The binder covers a surface of a Pseudomonas GspH/FimT family pseudopilin where a glycine-rich loop, bearing an exposed phenylalanine, lies beside strands studded with arginines. The binder is an antibody Fv, made of a heavy and a light variable domain.

The target sequence is MRQQGVTLLQMMSALAVAGLLTQIGVSAYGQLSEQLNQAATARELAQALRDARNQALLRQRAVVVQPMEEDWGKGWRVLLEHNDLLLREHRLAKPARIVASSGRAVRFSGRGAPLGDGFGGITLTLCRRGGARSEQRVVLSPSGRVRLLSDEKRRCAGD

The starting binder is VH: EVQLVESGGGLVQPGGSLRLSCAASGFTFSDYYMTWVRQAPGKGLEWVSYINDDGTTIYYADSVKGRFTISRDNSKNTLYLQMNSLRAEDTAVYYCARVSTGDGGAGFAVWGQGTLVTVSS VL: DIQMTQSPSSLSASVGDRVTITCQASQDIVDYLNWYQQKPGKAPKLLIYDADSLHTGVPSRFSGSGSGTDFTFTISSLQPEDIATYYCQQIYKDTATFGQGTKVEIK

A model of the two together, with the target as the first chain:
């Protein structure tokens, strides 16, 4: 019965390898899916900042982009500052962890200049779930230029 | 013509006080953040303080925190720097500058001519 | 406080030479960096903002690059009127720190 013993061991080895490969595949898909969601969220946030600046310029009125429920990871709202008129609301279908470098809202003057704490710029860092590091940052420069940076150089702190 | 003119500099003893003024003209003063930068004789530039457009946000360099107070009067188009407890190391030319908005980023694109403050026994 | 370190502290070059000045921040300041030119007895002049954007009216021989902690300022072809001291400045968050300056002279 050595043939049955060897064949059974081969079948058990094949199932173990298949199980391991399945586990690796599921883990890799989860990581890729999160990277794609972070990149998509970063692009959406960058476009929202650009659109808000354009709205401020078009209307010659200050525009505010504020996080929903004080959490950028849930989405954001775009408002006229003087009367709180809601221009746009964007709720994220899949919440993310997003940390702002200063202040909680982004403001644009009627001339399109960023206003806020410090010199008007803000960096919004998209953090990995459970991780201390970031691969994506949305950078609003003091000029009003918006950039996307994909660079993991430091911890995902509030700063 | 956009113009910034500082005044109020002079000679003062250590521990003394001075108030600098910066008169703005040629632009809508209340639309702009303003700042003070100093330069000791033969030395580099040192940022001192900054104030936002409505005066609600103010920052100071560590070297002057607690001793200097920046303020603005938008009705008079004037920026102020109240300097108390002056020290010899505060001797410098003091510039006011307009912080750019939009075009020019937050760069300091418009400067006054400077006013000299000398702190000496 | 964010410290800004410029290198070199001074340099001499011939007219037409390419001149490079570096600036290093003590922490990540993204692209929140300006470059200034100051001639003796004059107020500084803004040359570059947002690390690489040329201010209005500034000649195209001036350029900037970099992000994060390492920044470079370049004069592609040095001219006699470019004799001055050049400063970098960070404007990240709530402070504005200047580098110590780089004196540029003609040989």
């Amino acid at each position: 019965m050595r043939q049955q013993g060897v064949t059974l061991l081969q079948m058990m080895s094949a199932l173990a390898v298949a199980g391991l490969l399945t586990q690796i595949g599921v883990s890799a898909y989860g990581q890729l899916s999160e990277q794609l969601n972070q990149a998509a969220t970063a692009r959406e946030l960058a476009q929202a900042l650009r659109d808000a600046r354009n709205q401020a310029l078009l209307r010659q009125r200050a525009v505010v982009v504020q996080p929903m429920e004080e959490d950028w990871g849930k989405g954001w709202r775009v408002l006229l500052e003087h009367n709180d008129l809601l221009l746009r609301e964007h709720r994220l279908a899949k919440p993310a962890r997003i940390v702002a470098s200063s202040g909680r809202a982004v403001r644009f003057s009627g001339r399109g200049a960023p206003l806020g704490d410090g010199f008007g710029g803000i960096t919004l860092t998209l953090c990995r779930r459970g991780g201390a590091r970031s691969e994506q940052r949305v950078v609003l420069s003091p000029s009003g230029r918006v950039r996307l940076l994909s660079d993991e150089k430091r911890r995902c702190a509030g700063d | 013509e956009v113009q910034l003119v500082e005044s109020g500099g002079g000679l003062v003893q250590p521990g003394g006080s001075l108030r600098l003024s910066c008169a703005a003209s040629g632009f809508t003063f209340s639309d702009y953040y303003m700042t003070w930068v100093r330069q000791a004789p033969g030395k580099g530039l040192e940022w001192v303080s900054y104030i936002n457009d409505d005066g609600t946000t103010i920052y100071y360099a560590d070297s002057v925190k607690g001793r200097f107070t920046i303020s603005r009067d938008n009705s008079k188009n004037t920026l102020y720097l109240q300097m108390n407890s002056l020290r010899a190391e505060d001797t410098a030319v003091y510039y006011c500058a307009r912080v750019s908005t939009g075009d020019g980023g937050a760069g300091f694109a418009v400067w006054g001519q400077g006013t000299l403050v000398t702190v000496s026994s | 406080d964010i410290q800004m370190t410029q290198s070199p502290s001074s340099l001499s070059a011939s007219v037409g030479d390419r001149v490079t000045i570096t600036c290093q921040a003590s922490q990540d300041i993204v692209d929140y960096l300006n470059w200034y030119q100051q001639k003796p007895g004059k107020a500084p002049k803004l040359l570059i903002y947002d690390a690489d954007s040329l201010h209005t009216g500034v000649p195209s021989r001036f350029s900037g690059s970099g992000s994060g902690t390492d920044f470079t300022f370049t004069i592609s072809s040095l001219q006699p009127e470019d004799i001055a001291t050049y400063y970098c400045q960070q404007i990240y968050k709530d402070t504005a720190t200047f580098g110590q300056g780089t004196k540029v002279e003609i040989k």

Binder residues carry the prefix H: or L: for the heavy or light chain, target residues have no prefix, and numbering is sequential along each chain. All structures here are modeled, so read every effect on binding as a prediction rather than a measurement. Each candidate is built on the best design so far, called the template, and compared with it.

## Candidate 1: H:G105E

Suppose H:G105E were present. Would this binder be predicted to bind the target more poorly? No, better. Glycine and glutamate alike only graze P142 and S143 from CDR-H3, so the new side chain supplies no obvious contact.

Elsewhere, H:Y32 now rests against R111, H:T101 meets P142, and the backbone of H:G102 hydrogen-bonds to R53, while L:D31 and L:D50 give up bonds to R145. Replacing a flexible glycine may settle the loop into a more useful shape. This candidate becomes the template.

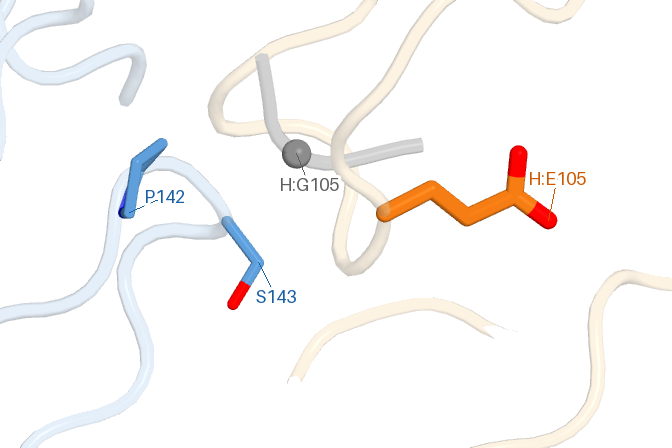
H:G105E near P142 and S143, with the old side chain in gray, the new one in orange and target residues in blue. These views use one predicted model apiece and draw its polar contacts as dashes; the description keeps to bonds found in a majority of the models.

## Candidate 2: L:V30T and L:Y49W

If L:V30T and L:Y49W went into the binder, would the modeled complex be more or less stable? Less stable. In CDR-L1, threonine keeps valine's contact with V139 and adds T123. At framework position L:49, tryptophan lies against S143 as tyrosine does, and the hydrogen bond to S141 passes from L:D31 to L:D50.

These contacts do not explain the decline. A hydroxyl beside the nonpolar V139 or a bulkier ring could be responsible. The template stays.

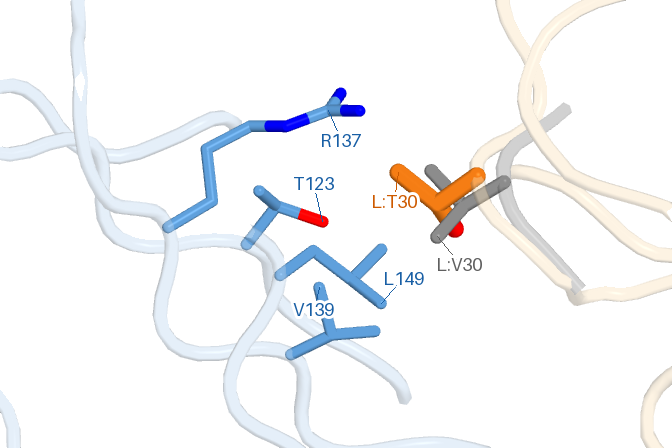
L:V30T with target residues T123, R137, V139 and L149.

## Candidate 3: L:D28Y and L:D94N

Suppose L:D28Y and L:D94N were introduced. What would happen to predicted binding? It would probably weaken. L:D28 in CDR-L1 forms salt bridges with R137 and R154, whereas tyrosine merely leans on R154. Position L:94 in CDR-L3 stays at the fringe of D117, G118 and F119.

The L:D52 salt bridge to R147 and the L:S53 hydrogen bond to R145 also disappear. Lost charge pairing is a plausible cause, though neither substitution is tested alone. Both are dropped.

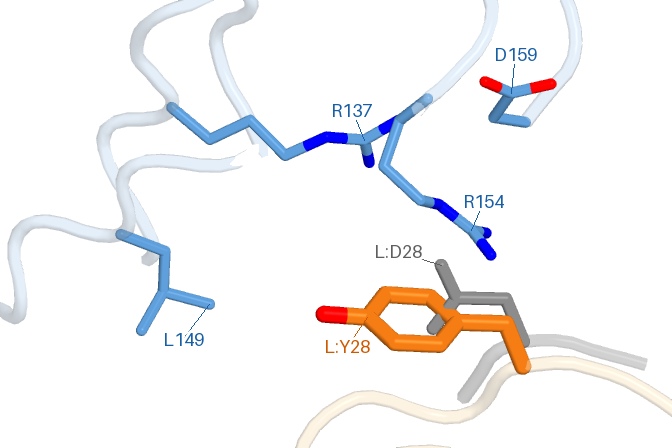
L:D28Y with target residues R137, L149, R154 and D159.

## Candidate 4: L:D50I

Is L:D50I a predicted gain or loss for binding? Seemingly a large loss. In the template, this CDR-L2 aspartate hydrogen-bonds to S143, and its backbone bonds to R147. With isoleucine, the model finds no reliable placement for the binder.

A branched hydrocarbon cannot accept hydrogen bonds or offset nearby positive charge, which probably makes it a poor neighbor for these serines and arginines. The template keeps L:D50.

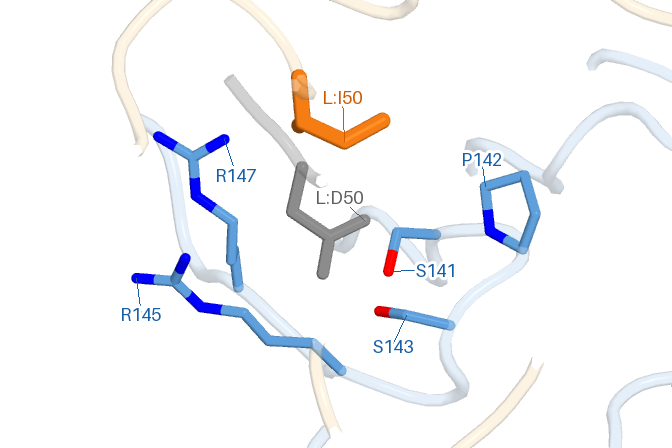
L:D50I with target residues S141, P142, S143, R145 and R147.

## Candidate 5: H:G102L and L:D50S

Suppose H:G102L and L:D50S were present. Would you expect a poorer binder? Yes, a far poorer one. The binding arrangement is again too uncertain to read contacts from. In the template, H:G102 in CDR-H3 uses its backbone to bond with R53 and with the backbones of P142 and S143, a close approach that leucine might obstruct.

Serine at L:50 is polar but lacks aspartate's charge. Either substitution could do the damage, and neither is kept.

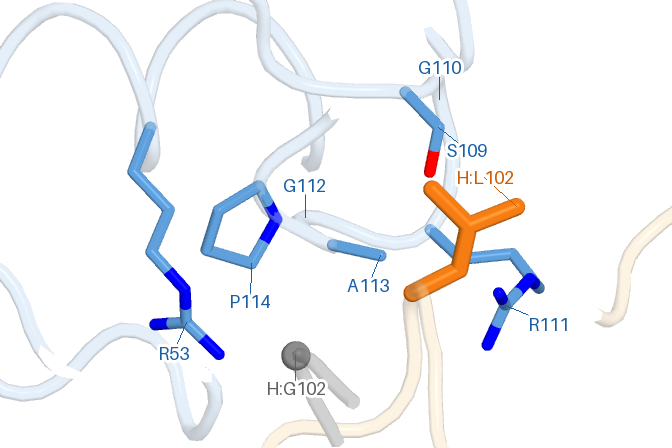
H:G102L laid onto the template's pose, with R53 and the target stretch from S109 to P114.

## Candidate 6: H:D31Q and L:Y49L

With H:D31Q and L:Y49L, would the computed complex be more or less stable? Much less stable. Glutamine in CDR-H1 preserves the packing and backbone hydrogen bond with R111, though it removes a negative charge beside that arginine. Leucine at L:49 loses tyrosine's contact with S143.

The contacts that H:Y32, H:T101 and H:G102 gained in candidate 1 also vanish, suggesting that the heavy-chain loops sit differently. The template is unchanged.

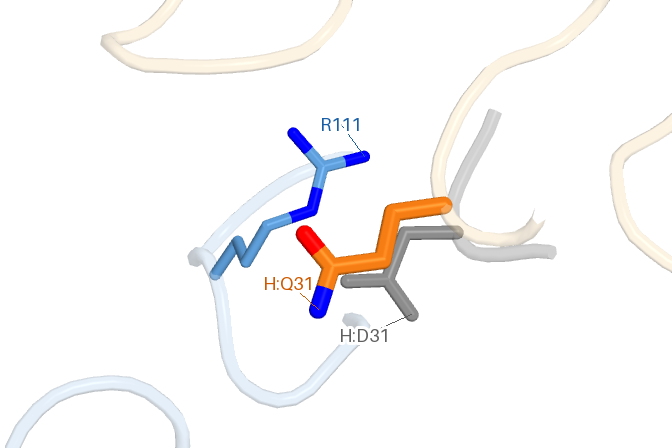
H:D31Q beside target residue R111.

## Candidate 7: L:Y32N

What would happen to predicted binding if L:Y32N were introduced? Probably little change at all. This CDR-L1 tyrosine lies against G121, V139, S141 and P142 and hydrogen-bonds to the backbones of I122 and L140. Asparagine retains only the P142 contact.

A residue can evidently touch a great deal without being essential. Perhaps fitting the ring and burying its hydroxyl cost about as much as they return. With no advantage shown, the template stays.

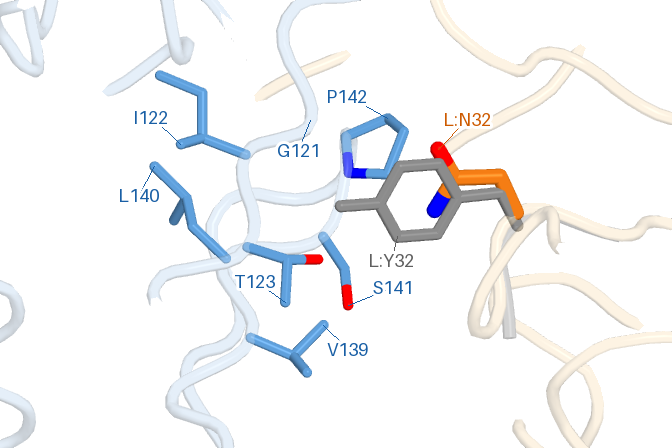
L:Y32N with the target stretches G121 to T123 and V139 to P142.

## Candidate 8: H:Y50W and H:G104S

Would you call H:Y50W with H:G104S a gain or a loss in the model? Seemingly neither; a wash. Tryptophan in CDR-H2 still covers G118 and F119 but lacks tyrosine's hydrogen bond to the G118 backbone. Serine in CDR-H3, like glycine, hardly reaches R53 or S143.

H:F108 also leaves F119, and H:G102 loses its bond to S143. The larger ring may make up for these losses, but the pair is not carried forward.

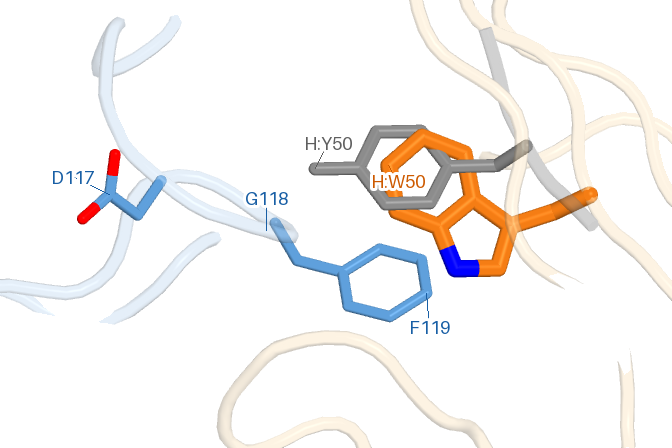
H:Y50W with target residues D117, G118 and F119.

## Candidate 9: H:A106L and L:D52W

Suppose H:A106L and L:D52W were present. Would predicted binding be poorer? Yes, far poorer. No dependable model of the complex emerges. In the template, the small H:A106 of CDR-H3 fits against P142 and S143, and L:D52 of CDR-L2 forms salt bridges with R145 and R147.

Leucine may crowd the first site, and tryptophan removes the charge at the second. Their effects cannot be separated, and both are discarded.

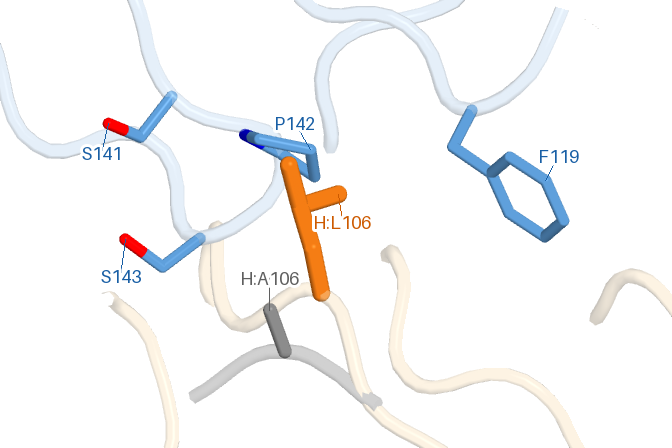
H:A106L laid onto the template's pose, with F119, S141, P142 and S143.

## Candidate 10: H:Y33R and L:V30P

If H:Y33R and L:V30P went in, would the modeled complex be more or less stable? More stable. In CDR-H1, tyrosine rests on L115, while arginine lies along F119 and hydrogen-bonds to its backbone. Arginine's long arm and hydrogen-bond donors suit a loop with exposed carbonyls.

Proline at L:30 keeps V139, adds T123 and may stiffen CDR-L1. H:Y32 gains a hydrogen bond to R111 as H:D31 loses one, and H:T101 meets A113. The pair shares the credit and enters the template.

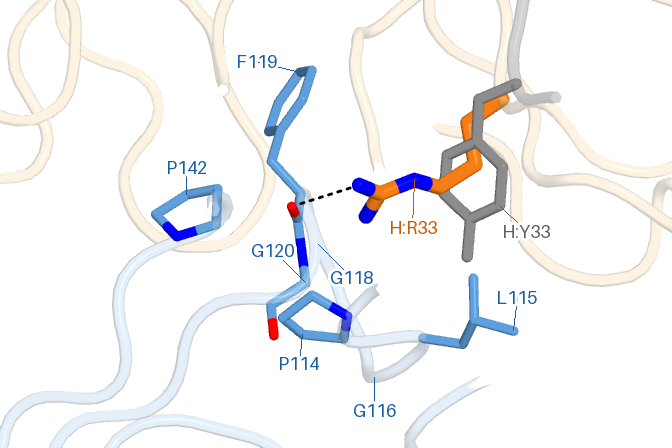
H:Y33R with target residues P114, L115, G116, G118, F119, G120 and P142.

## Candidate 11: H:T101K and H:F108L

Suppose H:T101K and H:F108L were introduced into CDR-H3. How would predicted binding respond? Probably very little. Lysine gives up threonine's contact with A113 and brings a positive charge close to R111, while leucine loses phenylalanine's hold on F119.

H:D31 and H:Y32 lose contacts with R111 and H:Y59 its bond to G118, against a new backbone bond from H:G104 to S143. The contacts leave the even outcome unexplained. The template stays.

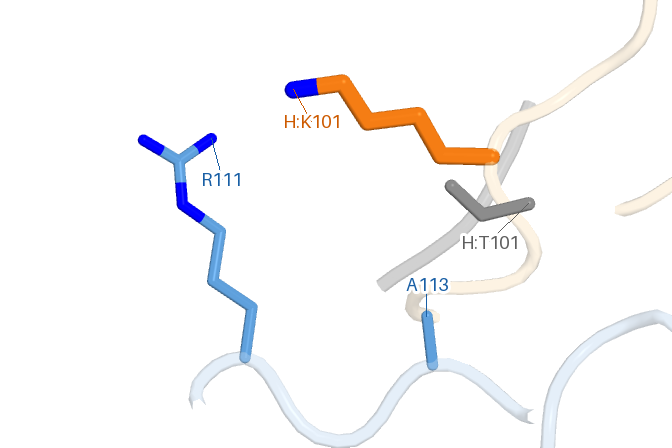
H:T101K with target residues R111 and A113.

## Candidate 12: H:G102E and L:P30D

Is the variant with H:G102E and L:P30D a computed gain or loss? Seemingly a large loss. Aspartate at L:30 keeps the packing on T123 and V139, hydrogen-bonds to T123, and forms salt bridges with R137 and R154. Glutamate at H:102 finds no lasting partner, where glycine in this template only skims R111 to A113.

New salt bridges clearly do not guarantee a better prediction. H:102 may need glycine's flexibility, which would fit candidate 5 too, or a charge against V139 may be costly. Neither substitution is kept.

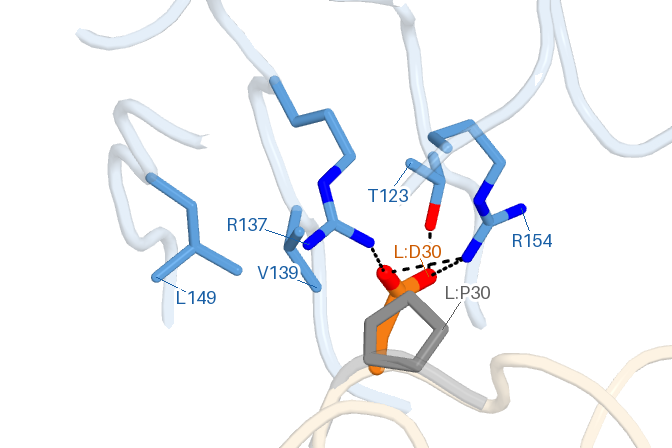
L:P30D with target residues T123, R137, V139, L149 and R154.

## Candidate 13: H:T101L and L:I91Y

Suppose H:T101L and L:I91Y were present. Would the binder be predicted to do worse? Yes, it would. Leucine at H:101 touches P142 instead of A113, and tyrosine in CDR-L3 meets F119 and P142 just as isoleucine does.

L:P30 slips off T123, and L:D50 takes over the S141 bond from L:D31. Two larger side chains converging on P142 may shift the fit unfavorably. The template stands.

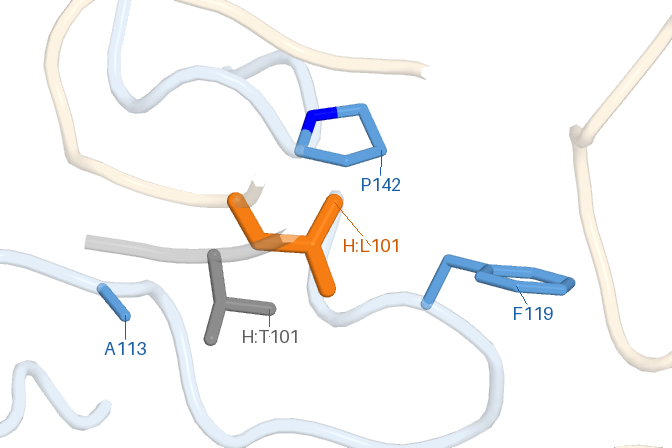
H:T101L with target residues A113, F119 and P142.

## Candidate 14: L:Y32V and L:K93G

With L:Y32V and L:K93G, would the predicted complex be more or less stable? More stable. Valine sits against S141 and P142, giving up tyrosine's wider packing and its hydrogen bonds to I122, T123 and L140. Glycine in CDR-L3 loses lysine's backbone bond with F119.

Elsewhere, H:R33 bonds to the P142 backbone, H:D53 meets L115, and L:D50 replaces L:D31 at S141, while L:P30 leaves T123 and L:Y49 leaves S143. Smaller side chains may let the binder reseat, although shrinking L:32 to asparagine brought no gain by itself. Both substitutions join the template.

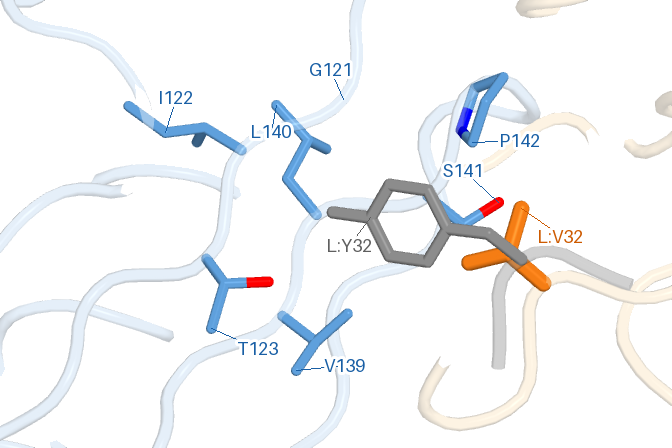
L:Y32V with the target stretches G121 to T123 and V139 to P142.

## Candidate 15: H:T101V and H:E105G

What would H:T101V and H:E105G together do to predicted binding? It would probably weaken. Valine keeps A113 and adds R111, while H:105 remains barely in reach of S143. H:A106 gains contact with P142, and L:D28 loses its packing on R154.

Restoring glycine undoes the substitution from candidate 1, so a looser CDR-H3 is a reasonable suspect, though valine may contribute. The template is retained.

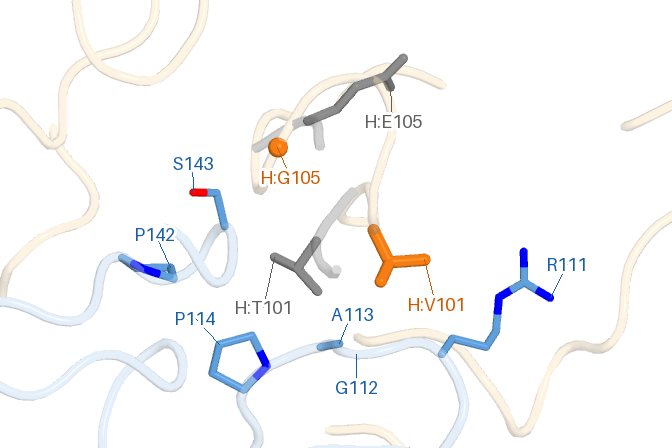
H:T101V and H:E105G with target residues R111 to P114, P142 and S143.

## Candidate 16: L:A96P

In the model, is L:A96P a gain or a loss? Seemingly a loss. Alanine and proline both touch F119 from CDR-L3, but with proline, H:W47 loses F119, H:R33 loses L115, and H:Y32 no longer packs against R111.

The rigid ring may disturb the pocket that the two chains form around F119. Alanine stays.

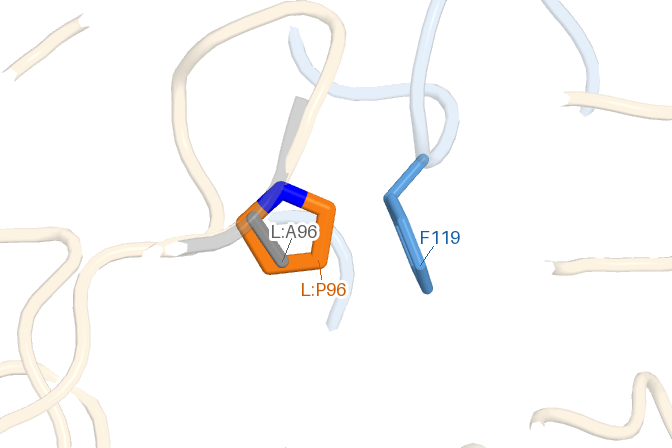
L:A96P beside target residue F119.

## What the predictions favor

The best design is candidate 14, which carries H:Y33R, H:G105E, L:V30P, L:Y32V and L:K93G. It has a confidently modeled interface and is predicted to bind far better than the starting binder.

Its sequence is VH: EVQLVESGGGLVQPGGSLRLSCAASGFTFSDYRMTWVRQAPGKGLEWVSYINDDGTTIYYADSVKGRFTISRDNSKNTLYLQMNSLRAEDTAVYYCARVSTGDGEAGFAVWGQGTLVTVSS VL: DIQMTQSPSSLSASVGDRVTITCQASQDIPDVLNWYQQKPGKAPKLLIYDADSLHTGVPSRFSGSGSGTDFTFTISSLQPEDIATYYCQQIYGDTATFGQGTKVEIK

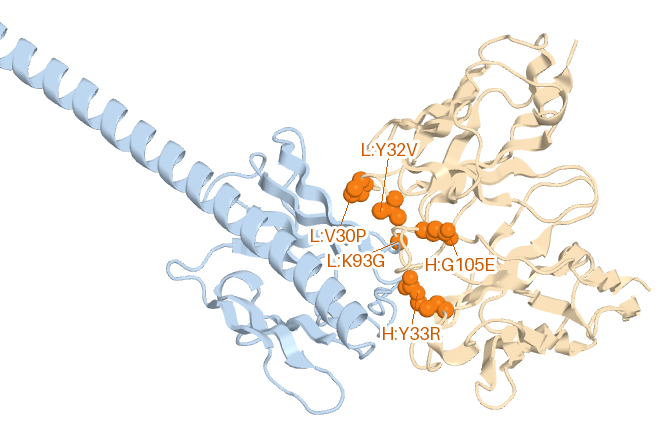
The final complex, with the target in pale blue, the binder in pale orange and side chains that differ from the start as orange spheres.

The predictions favor a nonpolar pocket around F119, built from the aromatic H:W47, H:Y50 and H:F108 together with L:I91 and the small L:A96. Beside it, H:R33 donates hydrogen bonds to the backbones of P114, F119 and P142, and H:Y59 bonds to that of G118. Compact side chains at L:30 and L:32 cover V139 and P142, with no need for a large ring at L:32.

Along the target's arginines, the models favor keeping the existing aspartates: L:D28 for R137 and R154, L:D31 for R147, and L:D52 for R145 and R147. L:D50, bonded to S141 and S143, has the most direct support. H:D31 and H:Y32 attend to R111, while CDR-H3 does best with glycine at H:102, alanine at H:106 and glutamate at H:105.

The predictions argue against a hydrophobic residue at L:50 and proline at L:96. Less certainly, since these changes came in pairs, they also discourage removing the other acids facing arginines, replacing L:Y49, placing a charge against V139, or adding bulk at H:102, H:106 or L:91.